User: One aspartate on a helix of my target, S-adenosylmethionine decarboxylase proenzyme from Spirochaetia, faces two arginines of a designed nanobody.

Target: MEDPLGEHYIIELYECSHEILDNLEQVQTTLLDAADISGATIIDQRFHKFSPQGVSGVVVIAESHLSIHTWPELGYAALDLFTCSKDMDIQKALDLLKRVFKPGDVVVEYIQRGLMDPAYRKNQRLHQFRQATVTAGHQ

Starting nanobody: QVQLVESGGGLVQAGDSLRLSCAASGRTSDIRRMGWFRQAPGKERERVASILQSVGLIDYADSVKGRFTISRDNAKRTLYLQMNTLKPEDTAVYYCAALAIDGRTYWGQGTQVTVSS

The predicted pose of the binder on its target:
Amino acid sequence: MEDPLGEHYIIELYECSHEILDNLEQVQTTLLDAADISGATIIDQRFHKFSPQGVSGVVVIAESHLSIHTWPELGYAALDLFTCSKDMDIQKALDLLKRVFKPGDVVVEYIQRGLMDPAYRKNQRLHQFRQATVTAGHQ
Amino acid sequence: QVQLVESGGGLVQAGDSLRLSCAASGRTSDIRRMGWFRQAPGKERERVASILQSVGLIDYADSVKGRFTISRDNAKRTLYLQMNTLKPEDTAVYYCAALAIDGRTYWGQGTQVTVSS
């Protein structure tokens, strides 16, 4: 099995405070800090505050990106961290996110990206886009 | 705009201590990281210590761990560097630096620290 081109962390933050998730500057600062302490090289960034509430943003790093979208009304934030570097300390980034957003619960999914093995690509039929419906109670 | 003014440098003997101060003024609310760098003659500037403003997370260069302590007084908008057990290789101009949210870095003019054997 060959190494992937990148590693992708899909991060769910639940039970965060409305105030923190609706604060553009705090959300922006937190992602920049997470990229920083994990050892990423920050290239660019873009953040947007929605009306009546919510923040979306991206930090472009030389190693790929971090992104976020918040739903302050639900206490929820969806983040992803994608990196092609094995030198980044992802745990430091996760720890910072938890320390600032103080979620009551966190879910992290890890996905390998850029697997070139043909056998892997044939197995991906099980995750087809139009059929990707997760039904509660089937687990 | 952020202005940074260092003080506390001087000439000391090996084994002595010094405390550097960095007074920050201007739009300090946009600063996400503050720290100390140093540059010895003929060498590249290197990070000494820094602190993330949001959570107070601190990091140190390996060469100073256990000897130097960074701290801040938010009410006075002042950053400190306590330097203990100084060595001749700590001789440098020490700079205070502040990294803003927009990626801009502000620098002080520096303060000379000289450690004689």

How do they meet?

Advisor: The structures and outcomes are all computed rather than measured, with each effect reflecting how favorably the predicted interface is rated. Numbering runs sequentially along each chain, without an antibody scheme. That aspartate is target Asp36, and it pairs with binder Arg32 and Arg33 in CDR1. CDR2 lies against target Asp33, Ile37, Leu96 and Arg99, while CDR3 reaches Gln28, Leu32 and Gln45.

User: What does D102G do in the binder's CDR3?

Advisor: Asp102 only grazes target Gln45. The replacement is predicted to be neutral and is not kept. Glycine grazes the same residue, so the acidic side chain probably contributes little.

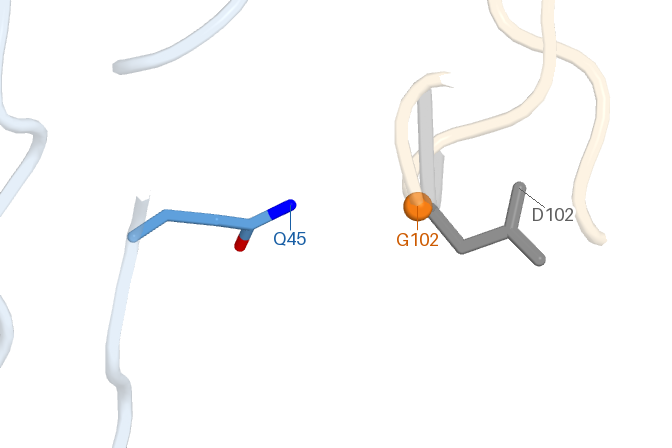
D102G is shown by target Gln45, with the old side chain gray, the new one orange and target residues blue. Only one of the repeated predictions is pictured each time, with dashes for its possible hydrogen bonds; the text goes by what most predictions agree on, which may be fewer bonds.

User: What about D30Y with I101L?

Advisor: Binder Asp30 sits near the similarly charged target Glu25. Binder Ile101 rests on target Gln28 and Leu32 and has a backbone hydrogen bond with Gln45. This variant is predicted to bind worse. Tyr30 hardly reaches Glu25, while Leu101 keeps the backbone bond but now covers Glu25, Gln28 and Thr29. Either leaving Leu32 or adding tyrosine's bulk could outweigh the relief from repulsion.

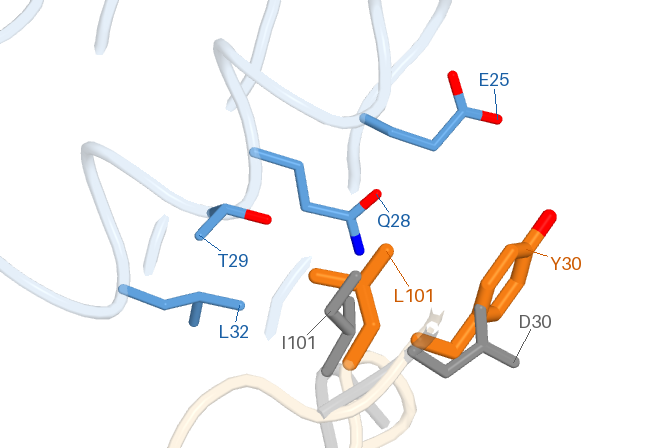
I101L and D30Y appear with target Glu25, Gln28, Thr29 and Leu32.

User: And I101S alone?

Advisor: This swaps the side chain lying on target Gln28 and Leu32 for a small, polar one. It is predicted to be strongly deleterious. No reliable binding arrangement emerges, suggesting that this position needs nonpolar bulk.

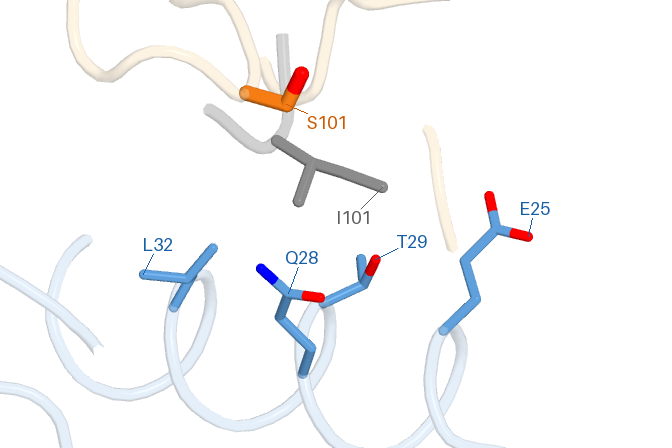
I101S is drawn with target Glu25, Gln28, Thr29 and Leu32.

User: How does L57I with D102S fare?

Advisor: Binder Leu57 leans on target Ile37, and Asp102 skims target Gln45. The pair is predicted to bind more tightly and becomes the best design so far. Both new residues keep those partners, so the contacts do not explain the gain or show which replacement provides it.

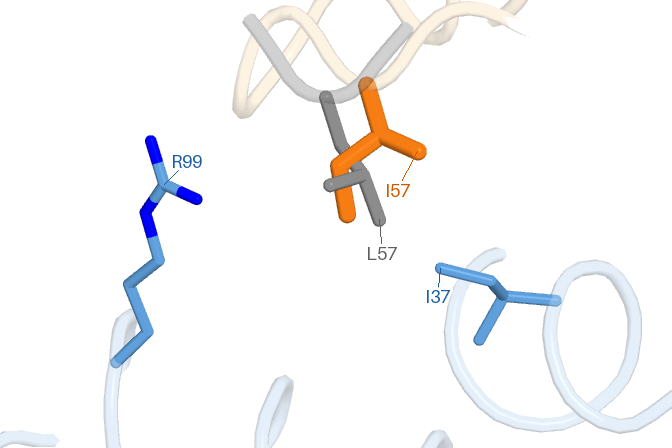
L57I is shown beside target Ile37 and Arg99.

User: From there, what about I57L and S102R?

Advisor: Ile57 sits against target Ile37, with Ser102 just reaching target Gln45. This variant is predicted to bind more weakly. Leu57 now scarcely meets Ile37, and Arg102 only brushes target Gln28 and Gln45. Looser packing may be responsible, though the added charge could also matter.

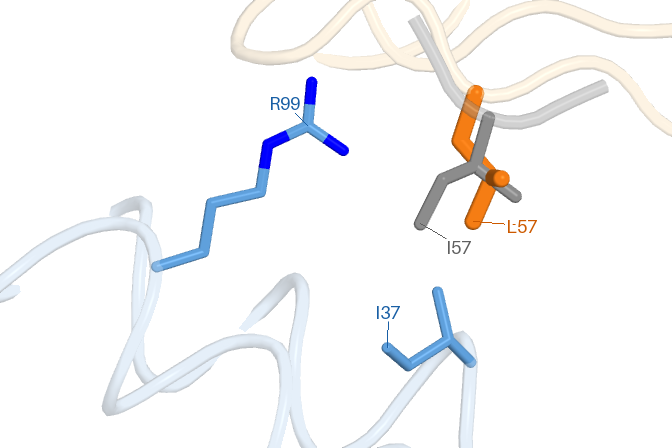
I57L appears beside target Ile37 and Arg99.

User: What happens with R32W?

Advisor: Binder Arg32 lies along target Leu32 and Asp36 and forms salt bridges with Asp33 and Asp36. The replacement is predicted to be very harmful. The binder cannot be placed with confidence, plausibly because tryptophan has no positive charge to offer the two acids.

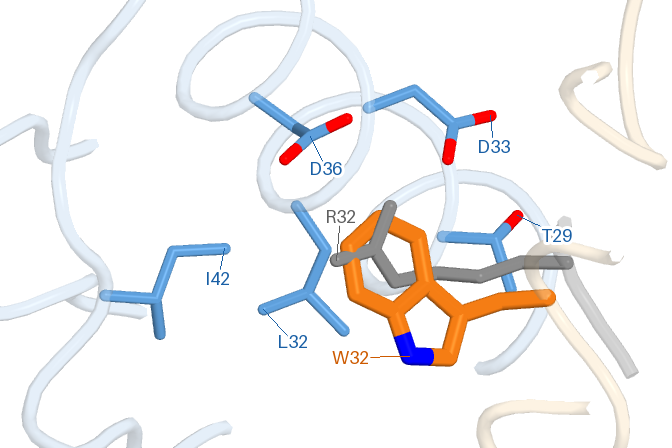
R32W is shown among target Thr29, Leu32, Asp33, Asp36 and Ile42.

User: And I57D together with S102D?

Advisor: Ile57 contacts target Ile37, and Ser102 lightly touches target Gln45. The pair is predicted to be harmless but no improvement, so Ile57 and Ser102 stay. Asp57 still meets Ile37 and adds a salt bridge to target Arg99, which may offset its smaller nonpolar surface. Asp102 remains peripheral.

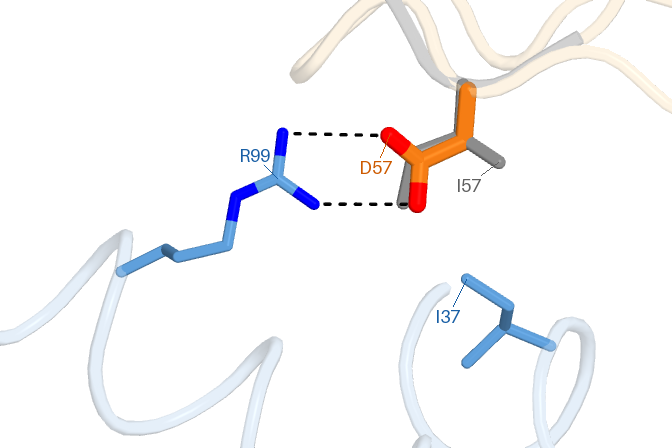
I57D is drawn with target Ile37 and Arg99.

User: What do S54L and S102N do?

Advisor: Binder Ser54 hydrogen-bonds to target Asp33, while Ser102 grazes target Gln45. Predicted binding is about the same, and neither replacement is kept. Leu54 settles against target Thr29 and Val100, perhaps compensating for the lost hydrogen bond. Asn102 makes as little contact as serine.

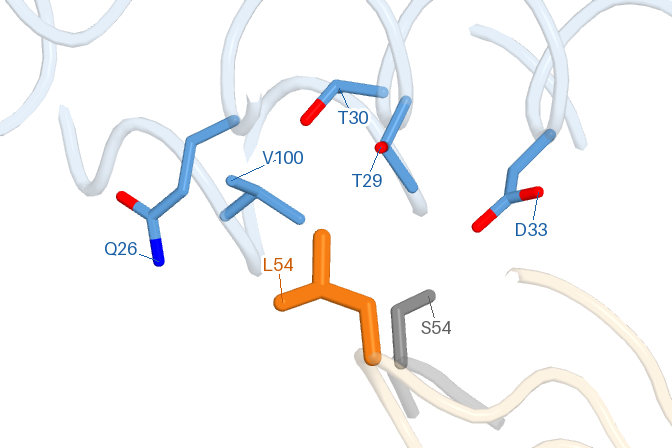
S54L appears with target Gln26, Thr29, Thr30, Asp33 and Val100.

User: How about R33I?

Advisor: Binder Arg33 forms a salt bridge with target Asp36. With isoleucine, the design is predicted to bind worse. Ile33 touches Asp36 but cannot pair with its charge, and binder Arg32 loses its packing there. Nonpolar contact seems a poor substitute for the ion pair.

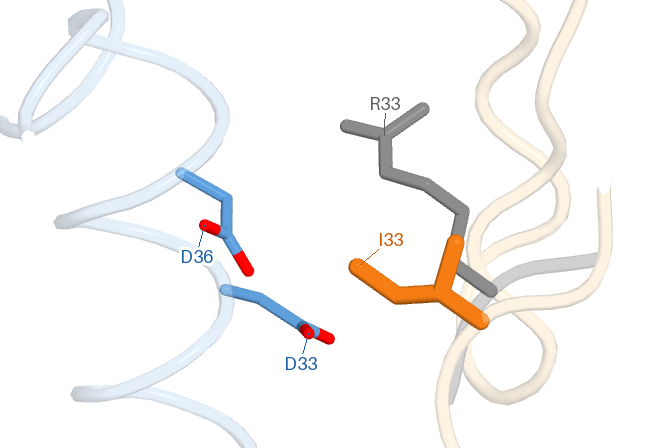
R33I is shown by target Asp33 and Asp36.

User: What about S29L with L52M?

Advisor: Binder Ser29 just reaches target Glu25, and Leu52 lies across target Asp33 and Ile37. The combination is predicted to be deleterious. Leu29 finds no lasting contact, Met52 keeps leucine's partners, and binder Arg32 stops packing against target Asp36. An exposed leucine or a more flexible methionine could each carry a cost.

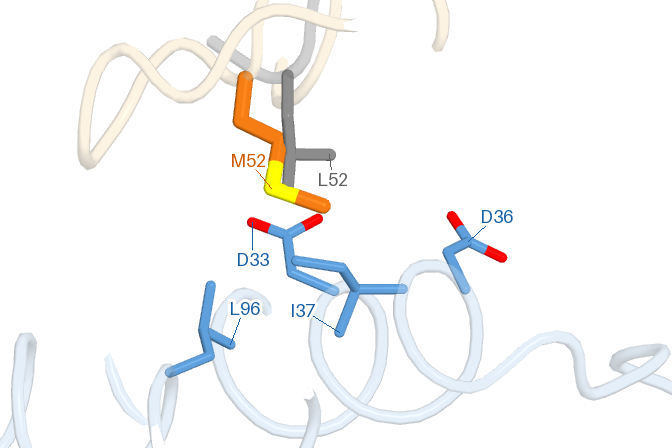
L52M is drawn among target Asp33, Asp36, Ile37 and Leu96.

User: And S29R with V55G?

Advisor: Ser29 skims target Glu25, while binder Val55 rests on target Arg99 and makes a backbone hydrogen bond to it. The variant is predicted to bind far more weakly, with no dependable placement. Glycine removes packing and may loosen CDR2, but the new arginine could share the blame.

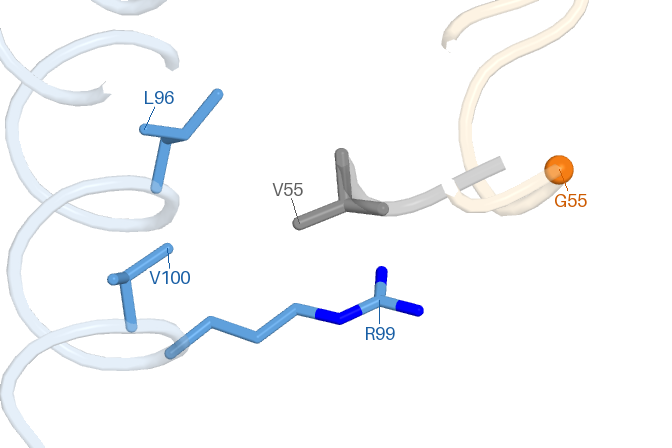
V55G, overlaid on the earlier design's pose, is shown with target Leu96, Arg99 and Val100.

User: What about S29F and S54P?

Advisor: Ser29 sits at the edge of target Glu25, and Ser54 bonds with target Asp33. Together the replacements are predicted to be very harmful, leaving the complex's geometry uncertain. The leucine variant tolerates losing that bond, so proline's backbone restriction or phenylalanine's bulk is a likelier cause.

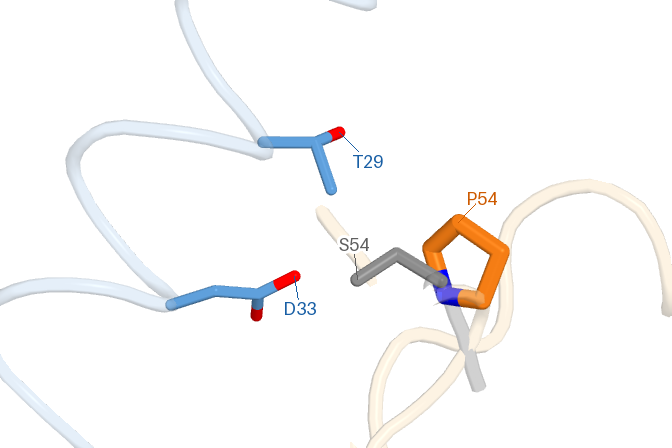
S54P, laid onto the earlier design's pose, appears with target Thr29 and Asp33.

User: What does R33W do?

Advisor: It replaces one of the arginines paired with target Asp36. The design is predicted to bind much worse. Trp33 makes no consistent target contact, and binder Arg32 loses packing on Asp36, though it gains a hydrogen bond to the backbone of target Leu32. Isoleucine at least touches Asp36, which may explain its smaller penalty.

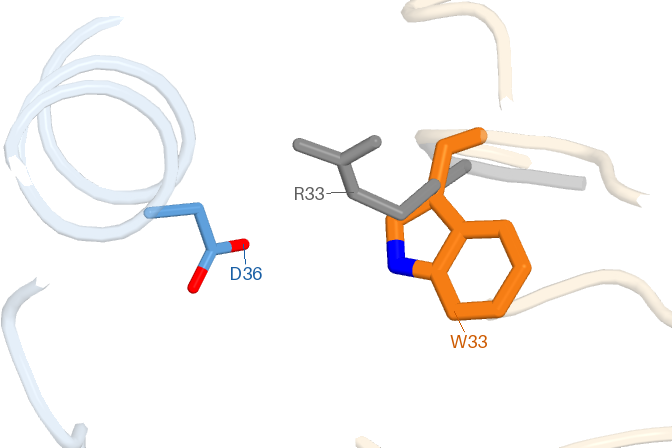
R33W is shown with target Asp36.

User: How does D30N with I101L compare?

Advisor: Asp30 is near the negative charge of target Glu25, and Ile101 contacts target Gln28 and bonds to Gln45. The pair is predicted to be neutral and is not carried forward. Asn30 grazes Glu25, while Leu101 moves to target Thr29 and keeps the backbone bond. This hints that tyrosine is the problem in the D30Y pairing, although the backgrounds differ.

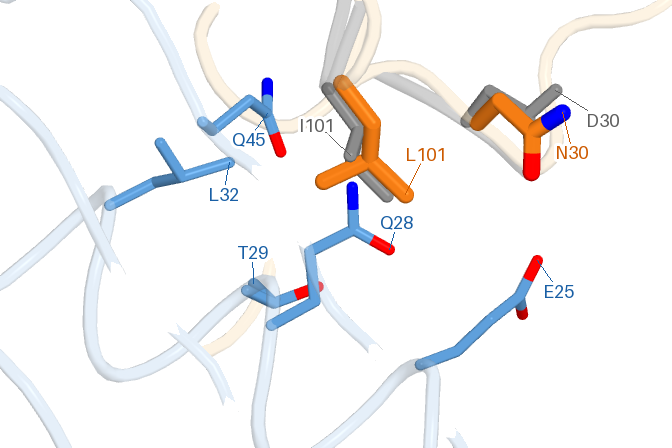
I101L and D30N appear with target Glu25, Gln28, Thr29, Leu32 and Gln45.

User: And L52V with I101V?

Advisor: Leu52 covers target Asp33 and Ile37, and Ile101 meets target Gln28 and Gln45. Shortening both is predicted to be strongly deleterious. Val101 keeps those contacts, but Val52 loses Ile37, and binder Ser54 loses its hydrogen bond to Asp33. That points toward insufficient reach at position 52, without isolating it.

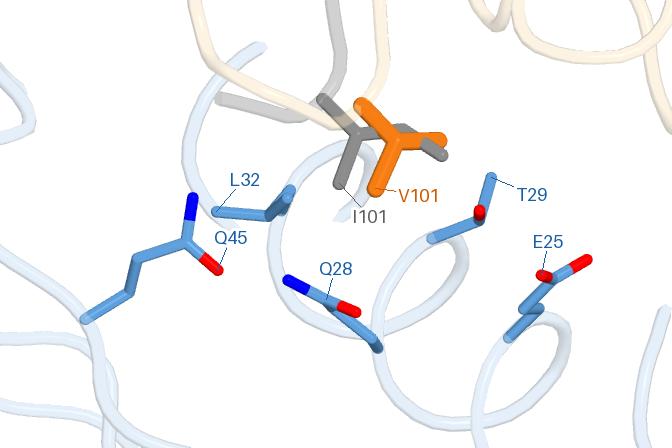
I101V is drawn with target Glu25, Gln28, Thr29, Leu32 and Gln45.

User: What about L52Y?

Advisor: Leu52 again starts against target Asp33 and Ile37. This variant is predicted to bind better and becomes the best design so far. Tyr52 spans Asp33, Asp36 and Ile37 and hydrogen-bonds to the Ile37 backbone, while binder Ile57 gains contact with target Leu96 and Arg99. The broad ring and its hydroxyl apparently outweigh two binder losses, Ser54's hydrogen bond and Arg32's packing on Asp36.

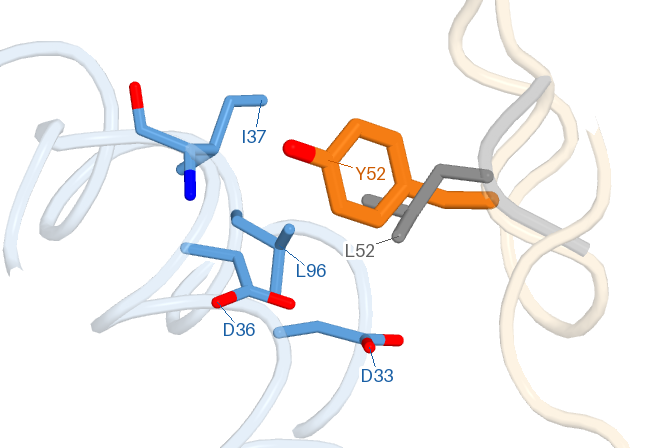
L52Y is shown among target Asp33, Asp36, Ile37 and Leu96.

User: On that design, what do R32W and I101L do?

Advisor: Arg32 touches target Leu32 and bridges Asp33 and Asp36, while Ile101 meets target Gln28 and Gln45. The variant is predicted to bind far more weakly. Trp32 lies on target Thr29, Leu32 and Asp33, hydrogen-bonding to the last, and Leu101 makes backbone bonds with Gln28 and Gln45. Binder Arg33 and Arg47 gain contacts, but Ile57 leaves target Ile37. This rearrangement seemingly cannot replace Arg32's salt bridges.

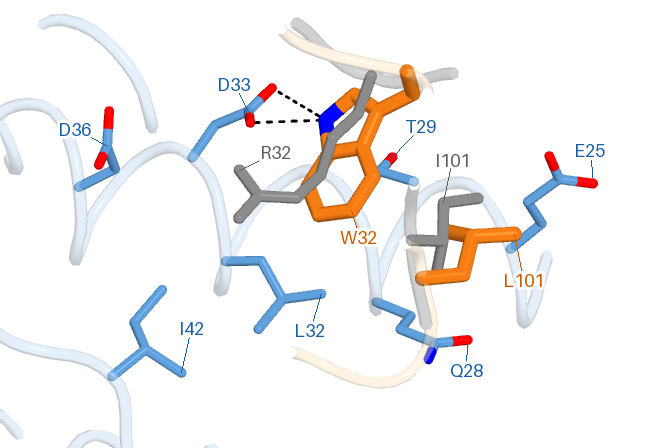
R32W and I101L appear with target Glu25, Gln28, Thr29, Leu32, Asp33, Asp36 and Ile42.

User: And R32W with S54L?

Advisor: Arg32 pairs with both target aspartates, and Ser54 now only brushes target Gln26, Thr29 and Asp33. The combination is predicted to be very harmful, and no trustworthy arrangement results. Since Leu54 is tolerated in an earlier variant, losing the arginine is the likely cause.

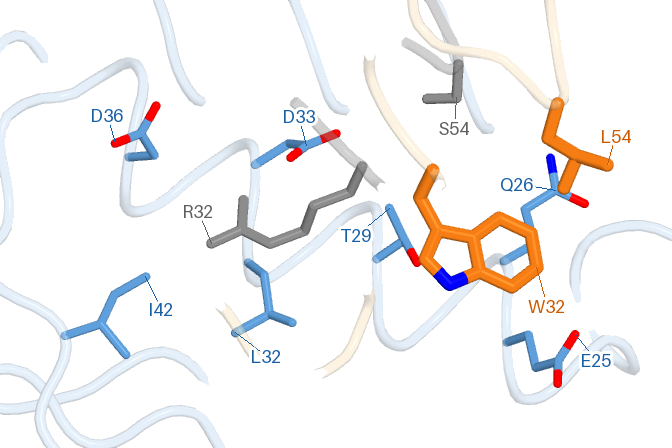
R32W and S54L are drawn with target Glu25, Gln26, Thr29, Leu32, Asp33, Asp36 and Ile42.

User: Which design is best overall?

Advisor: The one carrying L52Y, L57I and D102S. It is predicted to bind far better than the start, with a confidently modelled interface.

Its sequence: QVQLVESGGGLVQAGDSLRLSCAASGRTSDIRRMGWFRQAPGKERERVASIYQSVGIIDYADSVKGRFTISRDNAKRTLYLQMNTLKPEDTAVYYCAALAISGRTYWGQGTQVTVSS

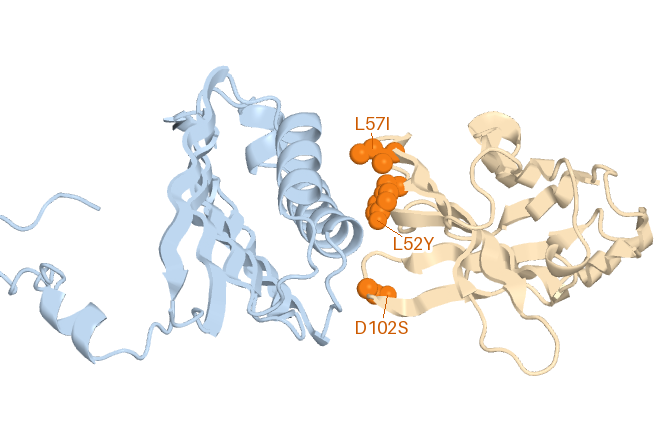
The whole final complex shows the target in pale blue and the binder in pale orange, with side chains that differ from the start as orange spheres.

User: What does this target want from a binder?

Advisor: The predictions favor positive charge facing target Asp33 and Asp36, supplied by binder Arg32 and Arg33. Beside them, they favor tyrosine at binder position 52, covering the helix and bonding to the backbone of target Ile37. Isoleucine suits position 57, against target Ile37, Leu96 and Arg99, though an aspartate paired with Arg99 also appears acceptable.

Binder Val55 and Ile101 contribute backbone hydrogen bonds, and position 101 appears to need a sizeable aliphatic side chain. Position 102 makes little contact and accepts several small or polar residues.

The predictions argue against nonpolar or aromatic replacements for the arginines, and against serine at 101. Valine or methionine at 52, proline at 54, glycine at 55 and bulky residues at 29 or 30 also look risky, though that evidence comes only from paired replacements.